Side-chain replacements in a nanobody directed at RelE

The target is RelE, the toxin of a bacterial addiction module. The site considered here is largely helical, with hydrophobic side chains set among charged and polar ones and bordered by loops. The binder is a nanobody, a single antibody domain with three variable loops, CDR1 to CDR3.

Target sequence: MDWRVVYFREASGRSPVETFIDGLAIEEKVEITVGIDMLRSHGISLGRPWVAPLGKGLWELRIRSRRQLRILYFLHTEKTFVLLHGFVKKTREVPQSEIQIAARRMKQYLGR

Starting nanobody: EVQLVESGGGLVQAGGSLRLSCVASGITIENNALAWYRQPPGNERDWVATIIKGNTYYADSVKGRFTVSRDNAKNTLYLQMNSLEPEDTATYYCWDFLYQIWGQGTLVTVSS

Predicted starting complex, target first:
Amino acid sequence: MDWRVVYFREASGRSPVETFIDGLAIEEKVEITVGIDMLRSHGISLGRPWVAPLGKGLWELRIRSRRQLRILYFLHTEKTFVLLHGFVKKTREVPQSEIQIAARRMKQYLGR
Amino acid sequence: EVQLVESGGGLVQAGGSLRLSCVASGITIENNALAWYRQPPGNERDWVATIIKGNTYYADSVKGRFTVSRDNAKNTLYLQMNSLEPEDTATYYCWDFLYQIWGQGTLVTVSS
């Protein structure tokens, strides 16, 4: 099953998720690579504990490494996941501020 | 039931070599992302190596000395450990990222 994974990009061409990944230790980069590959390979069949819904079409990809890493994403048309925001989760719940960043980027991606 | 069983640990002299095996049952590991971790006595579990499809990744402390591989016909993950050092002493665990399961571990003791 061929699912596509694309990175949200700002007008400059920069991807916030790529920038986040570039700042990580090698082990964390490898773990994120596994998580993204699982999205690409399994698509919407990928379930808990790897992914969870955040509401309003947003999802979190959960990467367990030395730290709790999260990539927030949404499913766009044509079997495409768009990676919006990456961060280190330091609280039990995903902070509303992180969700707001992802929601804003999703709106930008969709042209709304 | 899905199981991972590590074997091949033991006592080895510094500078020696050892090959660990992780046999999977109840699942097929072909194309799964798989990893080796180790837990030194009294310490936290550390990442050692990961294999994702045809790509391999290693912690800096083992790069050049350890090689991760898989044999799909035997449904087995391997870790070839060369030039062993006393700091390699640990219980070694294999991990399947898709199913999020650990083996029970195999103890490696490297004496000087």
């Amino acid at each position: 099953m061929d699912w596509r994974v694309v990175y949200f990009r700002e007008a400059s061409g920069r991807s916030p998720v790529e920038t986040f990944i570039d700042g990580l230790a090698i082990e964390e980069k490898v773990e994120i690579t596994v998580g993204i590959d699982m999205l690409r390979s399994h698509g919407i069949s990928l379930g808990r504990p790897w992914v969870a819904p955040l509401g309003k079409g947003l999802w979190e990809l959960r990467i367990r490494s030395r730290r709790q890493l999260r990539i927030l994403y949404f499913l766009h048309t044509e079997k495409t996941f768009v990676l919006l925001h990456g961060f280190v989760k330091k609280t039990r719940e995903v902070p509303q501020s992180e969700i707001q960043i992802a929601a804003r980027r999703m709106k930008q991606y969709l042209g709304r | 039931e899905v199981q991972l069983v590590e074997s091949g640990g033991g006592l080895v002299q510094a500078g020696g070599s050892l090959r660990l095996s992780c046999v999977a049952s109840g699942i097929t590991i072909e194309n799964n992302a798989l990893a080796w971790y180790r837990q030194p006595p009294g310490n936290e579990r550390d990442w050692v190596a990961t294999i994702i499809k045809g790509n391999t990744y290693y912690a800096d402390s083992v790069k050049g000395r350890f090689t991760v591989s898989r044999d799909n016909a035997k449904n087995t993950l391997y870790l070839q450990m060369n030039s062993l050092e006393p700091e390699d002493t640990a219980t070694y665990y294999c991990w399947d990222f898709l199913y999020q399961i650990w083996g029970q571990g195999t103890l490696v003791t490297v004496s000087s």

Residues are numbered sequentially along each chain, without an antibody numbering scheme. All structures here are computed, and every effect on binding is a judgement drawn from a predicted interface, not a measurement.

On the target, I26, E27, V30, E31, T33, V34, D37, M38, S41 and H42 lie in helices, while L46, P49, W50 and R66 lie in loops. In the starting model, the nanobody's framework supplies W47, resting on target E27 and V30, and Y37, hydrogen-bonded to target E31. A33 of CDR1 touches target V34. In CDR2, T50 and Y57 meet target V30, I52 meets target T33 and V34, and K53 forms a salt bridge with target D37. CDR3 contributes F97, L98 and Q100, which together reach from the helical surface to the target's P49 and W50.

Each trial makes one or more replacements in the nanobody and is compared with the baseline, the best design up to that point.

1. With F97R in CDR3, predicted binding is weaker. The baseline phenylalanine packs against target E31, V34 and W50, and its backbone forms a hydrogen bond with that tryptophan. Arginine could in principle pair with the glutamate, but the variant has no reliably placed complex. A flexible, charged chain is probably a poor substitute for a flat ring on this partly hydrophobic surface. F97 stays.

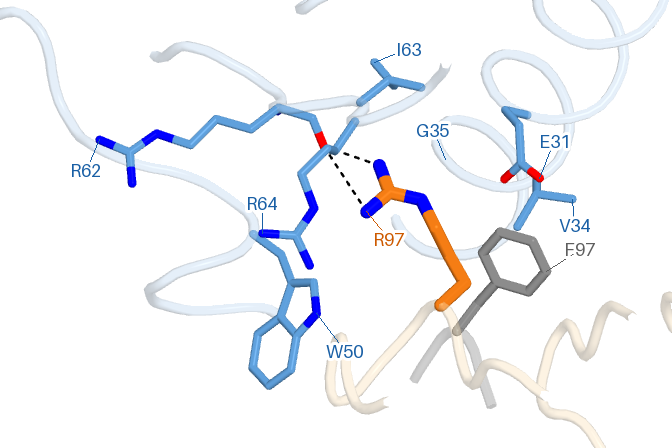
F97R is shown near target E31, V34 and W50, with the old side chain gray, the new one orange and target residues blue. Here and below, any dashes link polar atoms that lie close in one sampled model; the text counts only contacts that most of the models share.

2. The combination of Y57D in CDR2 with W95E and L98Y in CDR3 ranks lower. In the baseline, Y57 covers target V30, W95 has no persistent target contact, and L98 lies against target M38 and H42, with a backbone hydrogen bond to target W50. The variant's position on the target is uncertain. Two aromatic residues have become acids near a site that has acidic residues of its own, which may be unfavorable, but the three effects cannot be separated. None is kept.

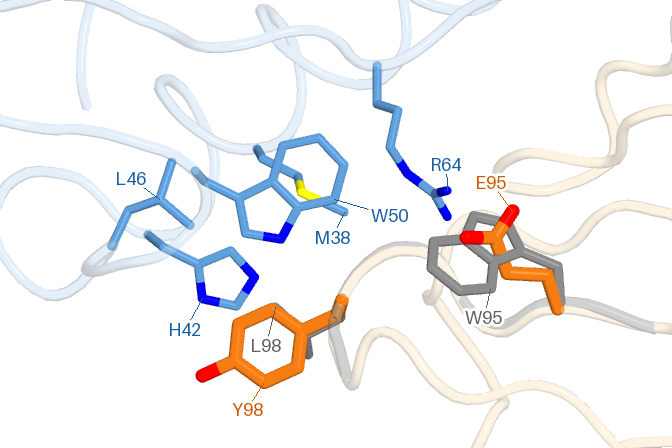
L98Y and W95E are overlaid on the earlier design's pose, with target M38, H42, L46, W50 and R64.

3. K53V in CDR2 is predicted to weaken binding. Lysine places a positive charge beside target D37, whereas valine is short and neutral and cannot form that salt bridge. No dependable binding arrangement emerges for the variant. Since this is the only replacement, the result suggests that the charge pair helps to hold CDR2 in place, and the lysine is retained.

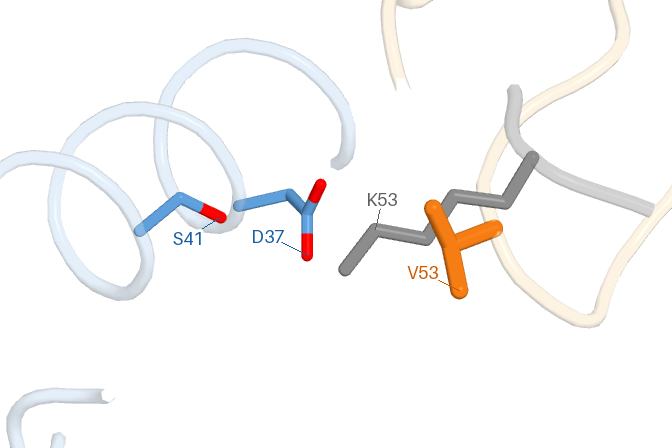
K53V is shown with target D37 and S41.

4. F97W in CDR3 gives a predicted loss. Tryptophan preserves the aromatic character of the phenylalanine that sits against target E31, V34 and W50, yet the modelled complex becomes uncertain. Aromaticity alone is evidently not enough, and the larger, fused ring may not fit the available space. The baseline is unchanged.

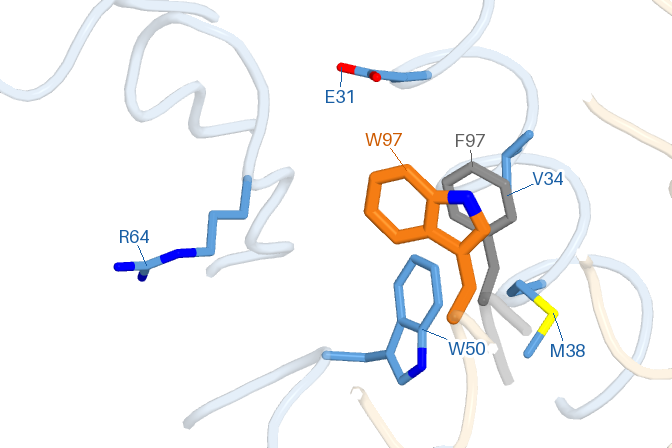
F97W is shown among target E31, V34, M38, W50 and R64.

5. Together, T50P in CDR2 and L98V in CDR3 are predicted to impair binding. The nanobody's T50 packs on target V30, and its L98 on target M38 and H42; the variant yields no trustworthy contacts to compare. Proline restricts the backbone and removes an amide hydrogen, while valine has less reach than leucine. Either could be responsible, and both are discarded.

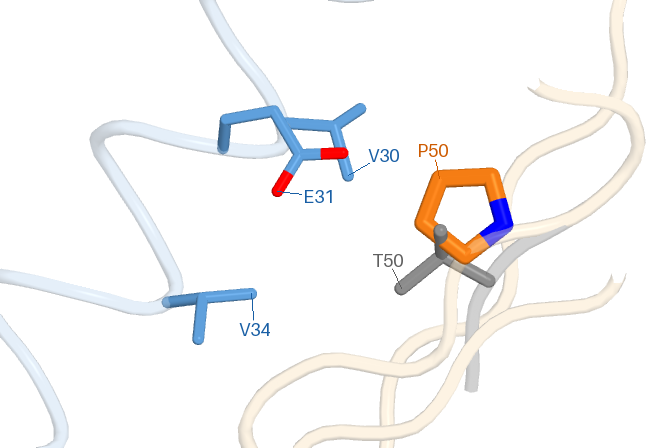
T50P is superimposed on the earlier design's pose, beside target V30, E31 and V34.

6. With I52L in CDR2, predicted binding is stronger. Leucine keeps the isoleucine's contacts with target T33 and V34 and also packs against target D37. The two side chains are isomers, but leucine branches one carbon farther from the backbone, which plausibly lets it lie better along the helix. Shape can therefore matter even when size and hydrophobicity hardly change. This design becomes the baseline.

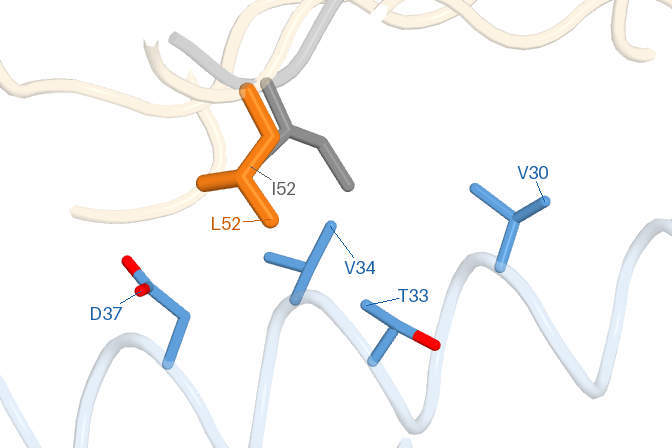
I52L is shown with target V30, T33, V34 and D37.

7. A33F in CDR1, combined with L52R in CDR2, ranks far lower. Both original residues touch target V34, and L52 also meets target T33 and D37. The variant cannot be placed with confidence. A ring in the space of a methyl group may crowd the valine, and arginine brings charge to a position that was making nonpolar contact, although neither explanation is tested alone. A33 and L52 remain.

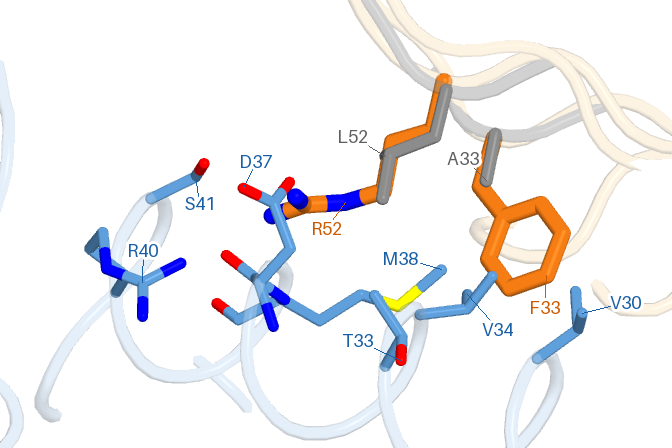
A33F and L52R are laid onto the earlier design's pose, near target V30, T33, V34, D37 and M38.

8. Pairing Y57R in CDR2 with L98V in CDR3 produces a large predicted loss. In the current baseline, Y57 rests on target V30 and L98 on target M38. The replacements take away a ring at one nonpolar contact and shorten the side chain at the other, and the model no longer settles on a clear complex. Poorer packing is a reasonable inference, but L98V again has a partner that could share the blame. Neither is adopted.

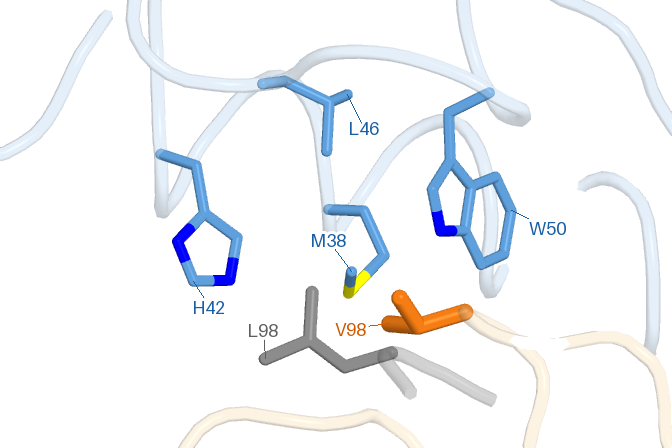
L98V is shown beside target M38, H42, L46 and W50.

9. For F97T with Q100R, both in CDR3, predicted binding is much weaker. The baseline F97 contacts target V34 and W50, and Q100 lies against target P49. No reliable arrangement is found for the variant. Threonine offers much less nonpolar surface than phenylalanine, and the new arginine might be repelled by the target's nearby R64. The baseline stands.

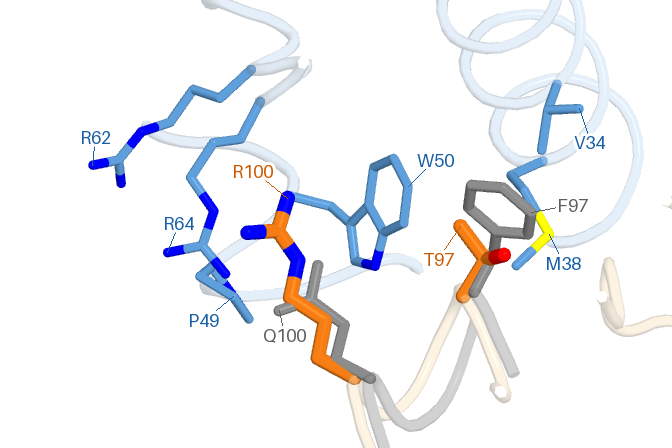
F97T and Q100R are shown with target V34, P49, W50, R62 and R64.

10. K53G in CDR2 and L98I in CDR3 are together predicted to weaken binding sharply. In this baseline, K53 forms both the salt bridge with target D37 and a hydrogen bond with target S41, and glycine can supply neither. Isoleucine changes the branching of the residue that meets target M38. The variant's placement is doubtful; loss of the lysine would fit trial 3, though the isoleucine may also contribute. Both are dropped.

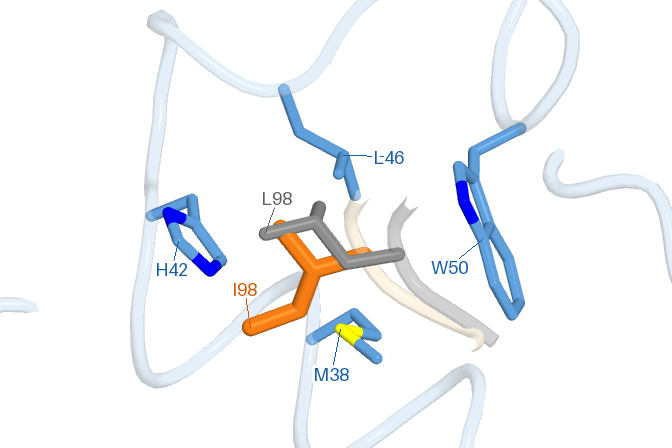
L98I is shown next to target M38, H42, L46 and W50.

11. The CDR3 pair F97L and L98E ranks far below the baseline. The original side chains cover target V34, W50 and M38, a hydrophobic group, and no convincing complex is obtained without them. Leucine lacks the flat face of phenylalanine, and glutamate would be costly to bury against methionine because it must shed water without gaining a charged partner. These are plausible causes only, and the pair is set aside.

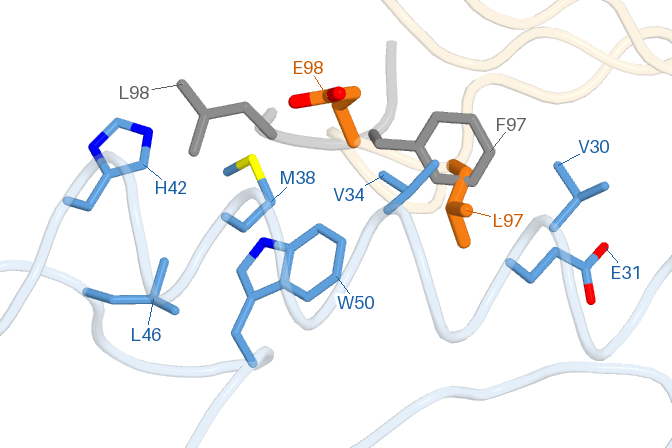
F97L and L98E are shown with target V34, M38, H42, L46 and W50.

12. F97L with Q100L, again in CDR3, brings a large predicted loss. Leucine seems a reasonable neighbor for target P49, which Q100 touches, but F97 gives up the ring that packs on target V34 and W50. The binding geometry is left unresolved. F97L is common to this trial and the previous one, which casts suspicion on it without isolating its effect. Neither replacement is carried forward.

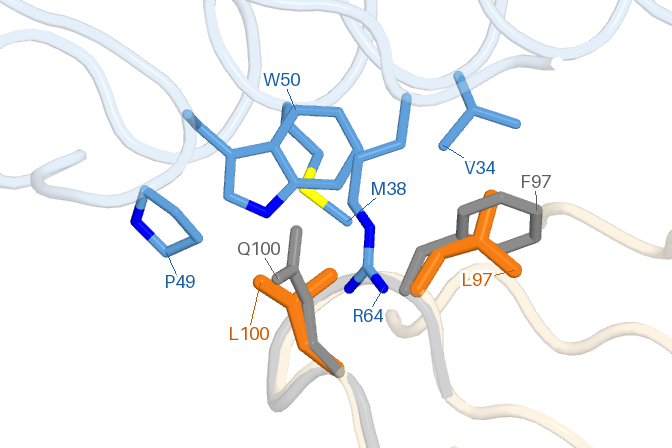
F97L and Q100L are overlaid on the earlier design's pose, with target V34, M38, P49, W50 and R64.

13. L98F and Q100M in CDR3 are together predicted to improve binding. Where L98 touched target M38, F98 packs against M38, H42 and W50 of the target. M100 keeps the contact with target P49 and extends to target W50 and R64, while the nanobody's F97 ceases to pack on the tryptophan. A broad ring and a flexible, nonpolar chain seem to cover this helix and loop more fully, although the credit cannot be divided between them. Both enter the baseline.

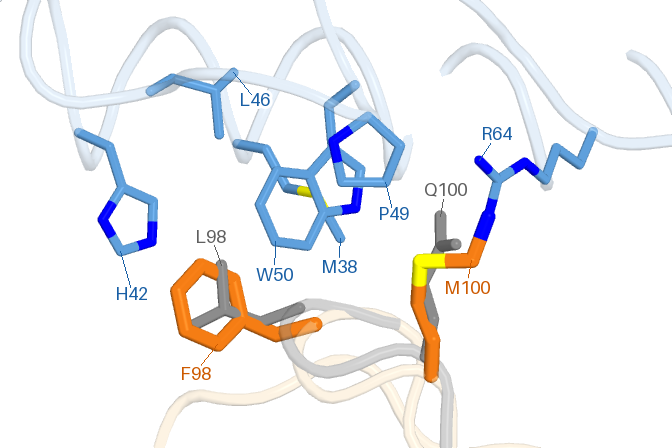
L98F and Q100M are shown with target M38, H42, P49, W50 and R64.

14. With A33L in CDR1 and F97P in CDR3, predicted binding is far weaker. A33 and F97 both pack on target V34, and the variant has no well-defined position on the target. Leucine may be too bulky for the alanine's space, as phenylalanine may have been in trial 7. Proline both removes the aromatic ring and constrains the CDR3 backbone. The baseline keeps its original residues.

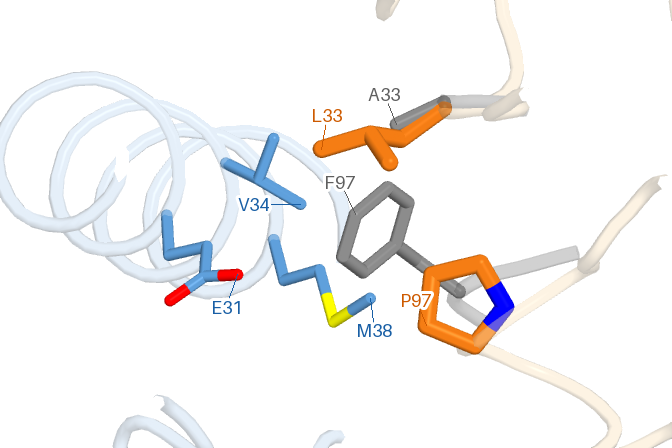
F97P and A33L are superimposed on the earlier design's pose, near target E31, V34 and M38.

15. E30S and N32I in CDR1, made with F97Y in CDR3, give a predicted gain. Nanobody positions 30 and 32 have no persistent target contact before or after, and Y97 packs on target V34 as phenylalanine did. Elsewhere, framework W47 gains a contact with target I26, perhaps through a small shift in how the nanobody sits. The contacts do not reveal which replacement helps, but tyrosine, with its similar ring, is at least accommodated. All three are carried forward.

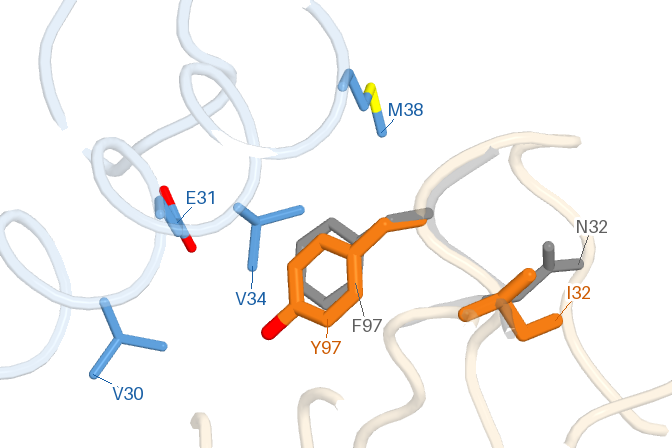
F97Y and N32I are shown with target V30, E31, V34 and M38.

16. K53Q and Y57H in CDR2, together with F98S in CDR3, are predicted to impair binding severely. Glutamine cannot reproduce the lysine's salt bridge with target D37, histidine offers a smaller and more polar ring to target V30, and serine lacks the surface with which F98 covers target M38 and H42. The variant cannot be positioned reliably. With several parts of the interface altered at once, no single cause can be assigned, and the baseline holds.

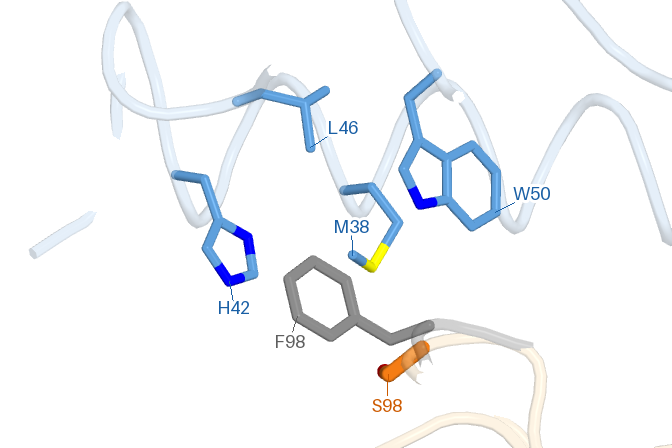
F98S is shown beside target M38, H42, L46 and W50.

17. G54E in CDR2 with Y99N in CDR3 ranks higher. Neither position makes a lasting contact with the target in either design, so direct contacts do not explain the result. The replacements border K53, F98 and M100 of the nanobody and might influence how the loops present those residues, but this is conjecture. The pair joins the baseline.

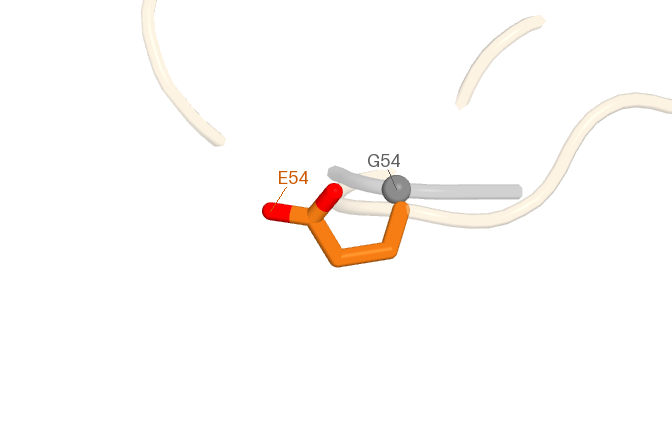
G54E is shown with no target residue close enough to be drawn.

18. Y97A in CDR3 causes a large predicted loss. Tyrosine packs on target V34, whereas alanine retains only a methyl group, and the complex can no longer be modelled with confidence. As a lone replacement, this is good evidence that the side chain matters to the prediction, probably by filling space against the helix or supporting CDR3. Y97 is retained.

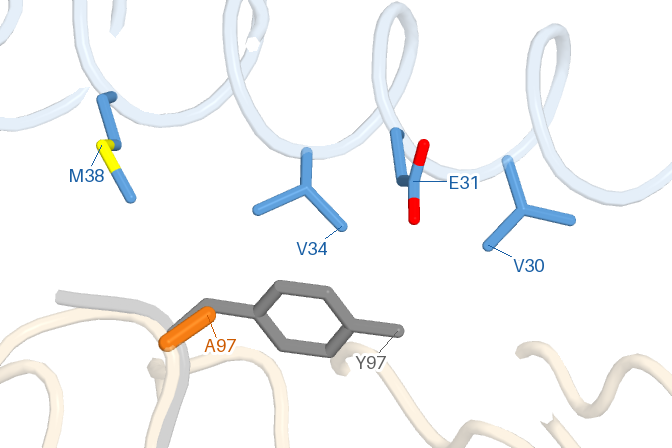
Y97A is laid onto the earlier design's pose, with target V30, E31, V34 and M38.

The best design overall is the one from trial 17, which carries E30S, N32I, I52L, G54E, F97Y, L98F, Y99N and Q100M. It ranks far higher than the starting nanobody, and its interface is predicted with confidence.

Final nanobody: EVQLVESGGGLVQAGGSLRLSCVASGITISNIALAWYRQPPGNERDWVATILKENTYYADSVKGRFTVSRDNAKNTLYLQMNSLEPEDTATYYCWDYFNMIWGQGTLVTVSS

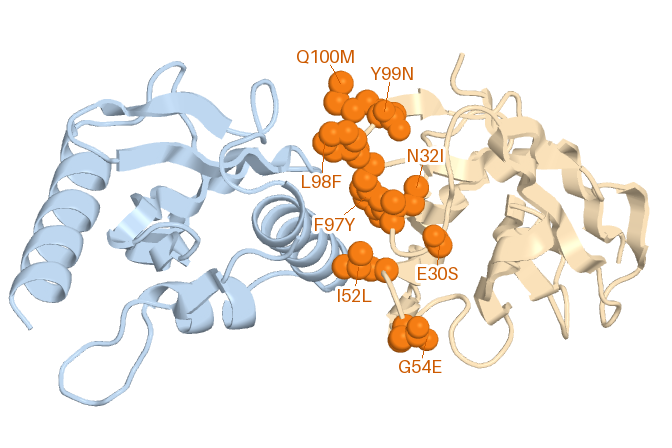
The whole final complex is shown with the target pale blue, the nanobody pale orange and the side chains that differ from the start as orange spheres.

For this target, the predictions favor close nonpolar packing along the helical surface, supported by polar contacts. Target V34 is met by the nanobody's A33, L52 and Y97. Leucine is preferred to isoleucine at 52, and position 97 suits a six-membered aromatic ring, phenylalanine or tyrosine. Target V30 is covered by the nanobody's W47, T50 and Y57. Farther along the site, the favored combination is phenylalanine at 98, against target M38, H42 and W50, and methionine at 100, against target P49 and W50. Lysine at 53 pairs with target D37, and framework Y37, which is never varied, hydrogen-bonds to target E31.

The predictions argue most directly against arginine, tryptophan or alanine at nanobody position 97 and against giving up the lysine at 53. More tentatively, because the evidence comes from combined replacements, they discourage bulk at 33, proline at 50 or 97, charge at 52 or 57, and small or polar side chains at 98.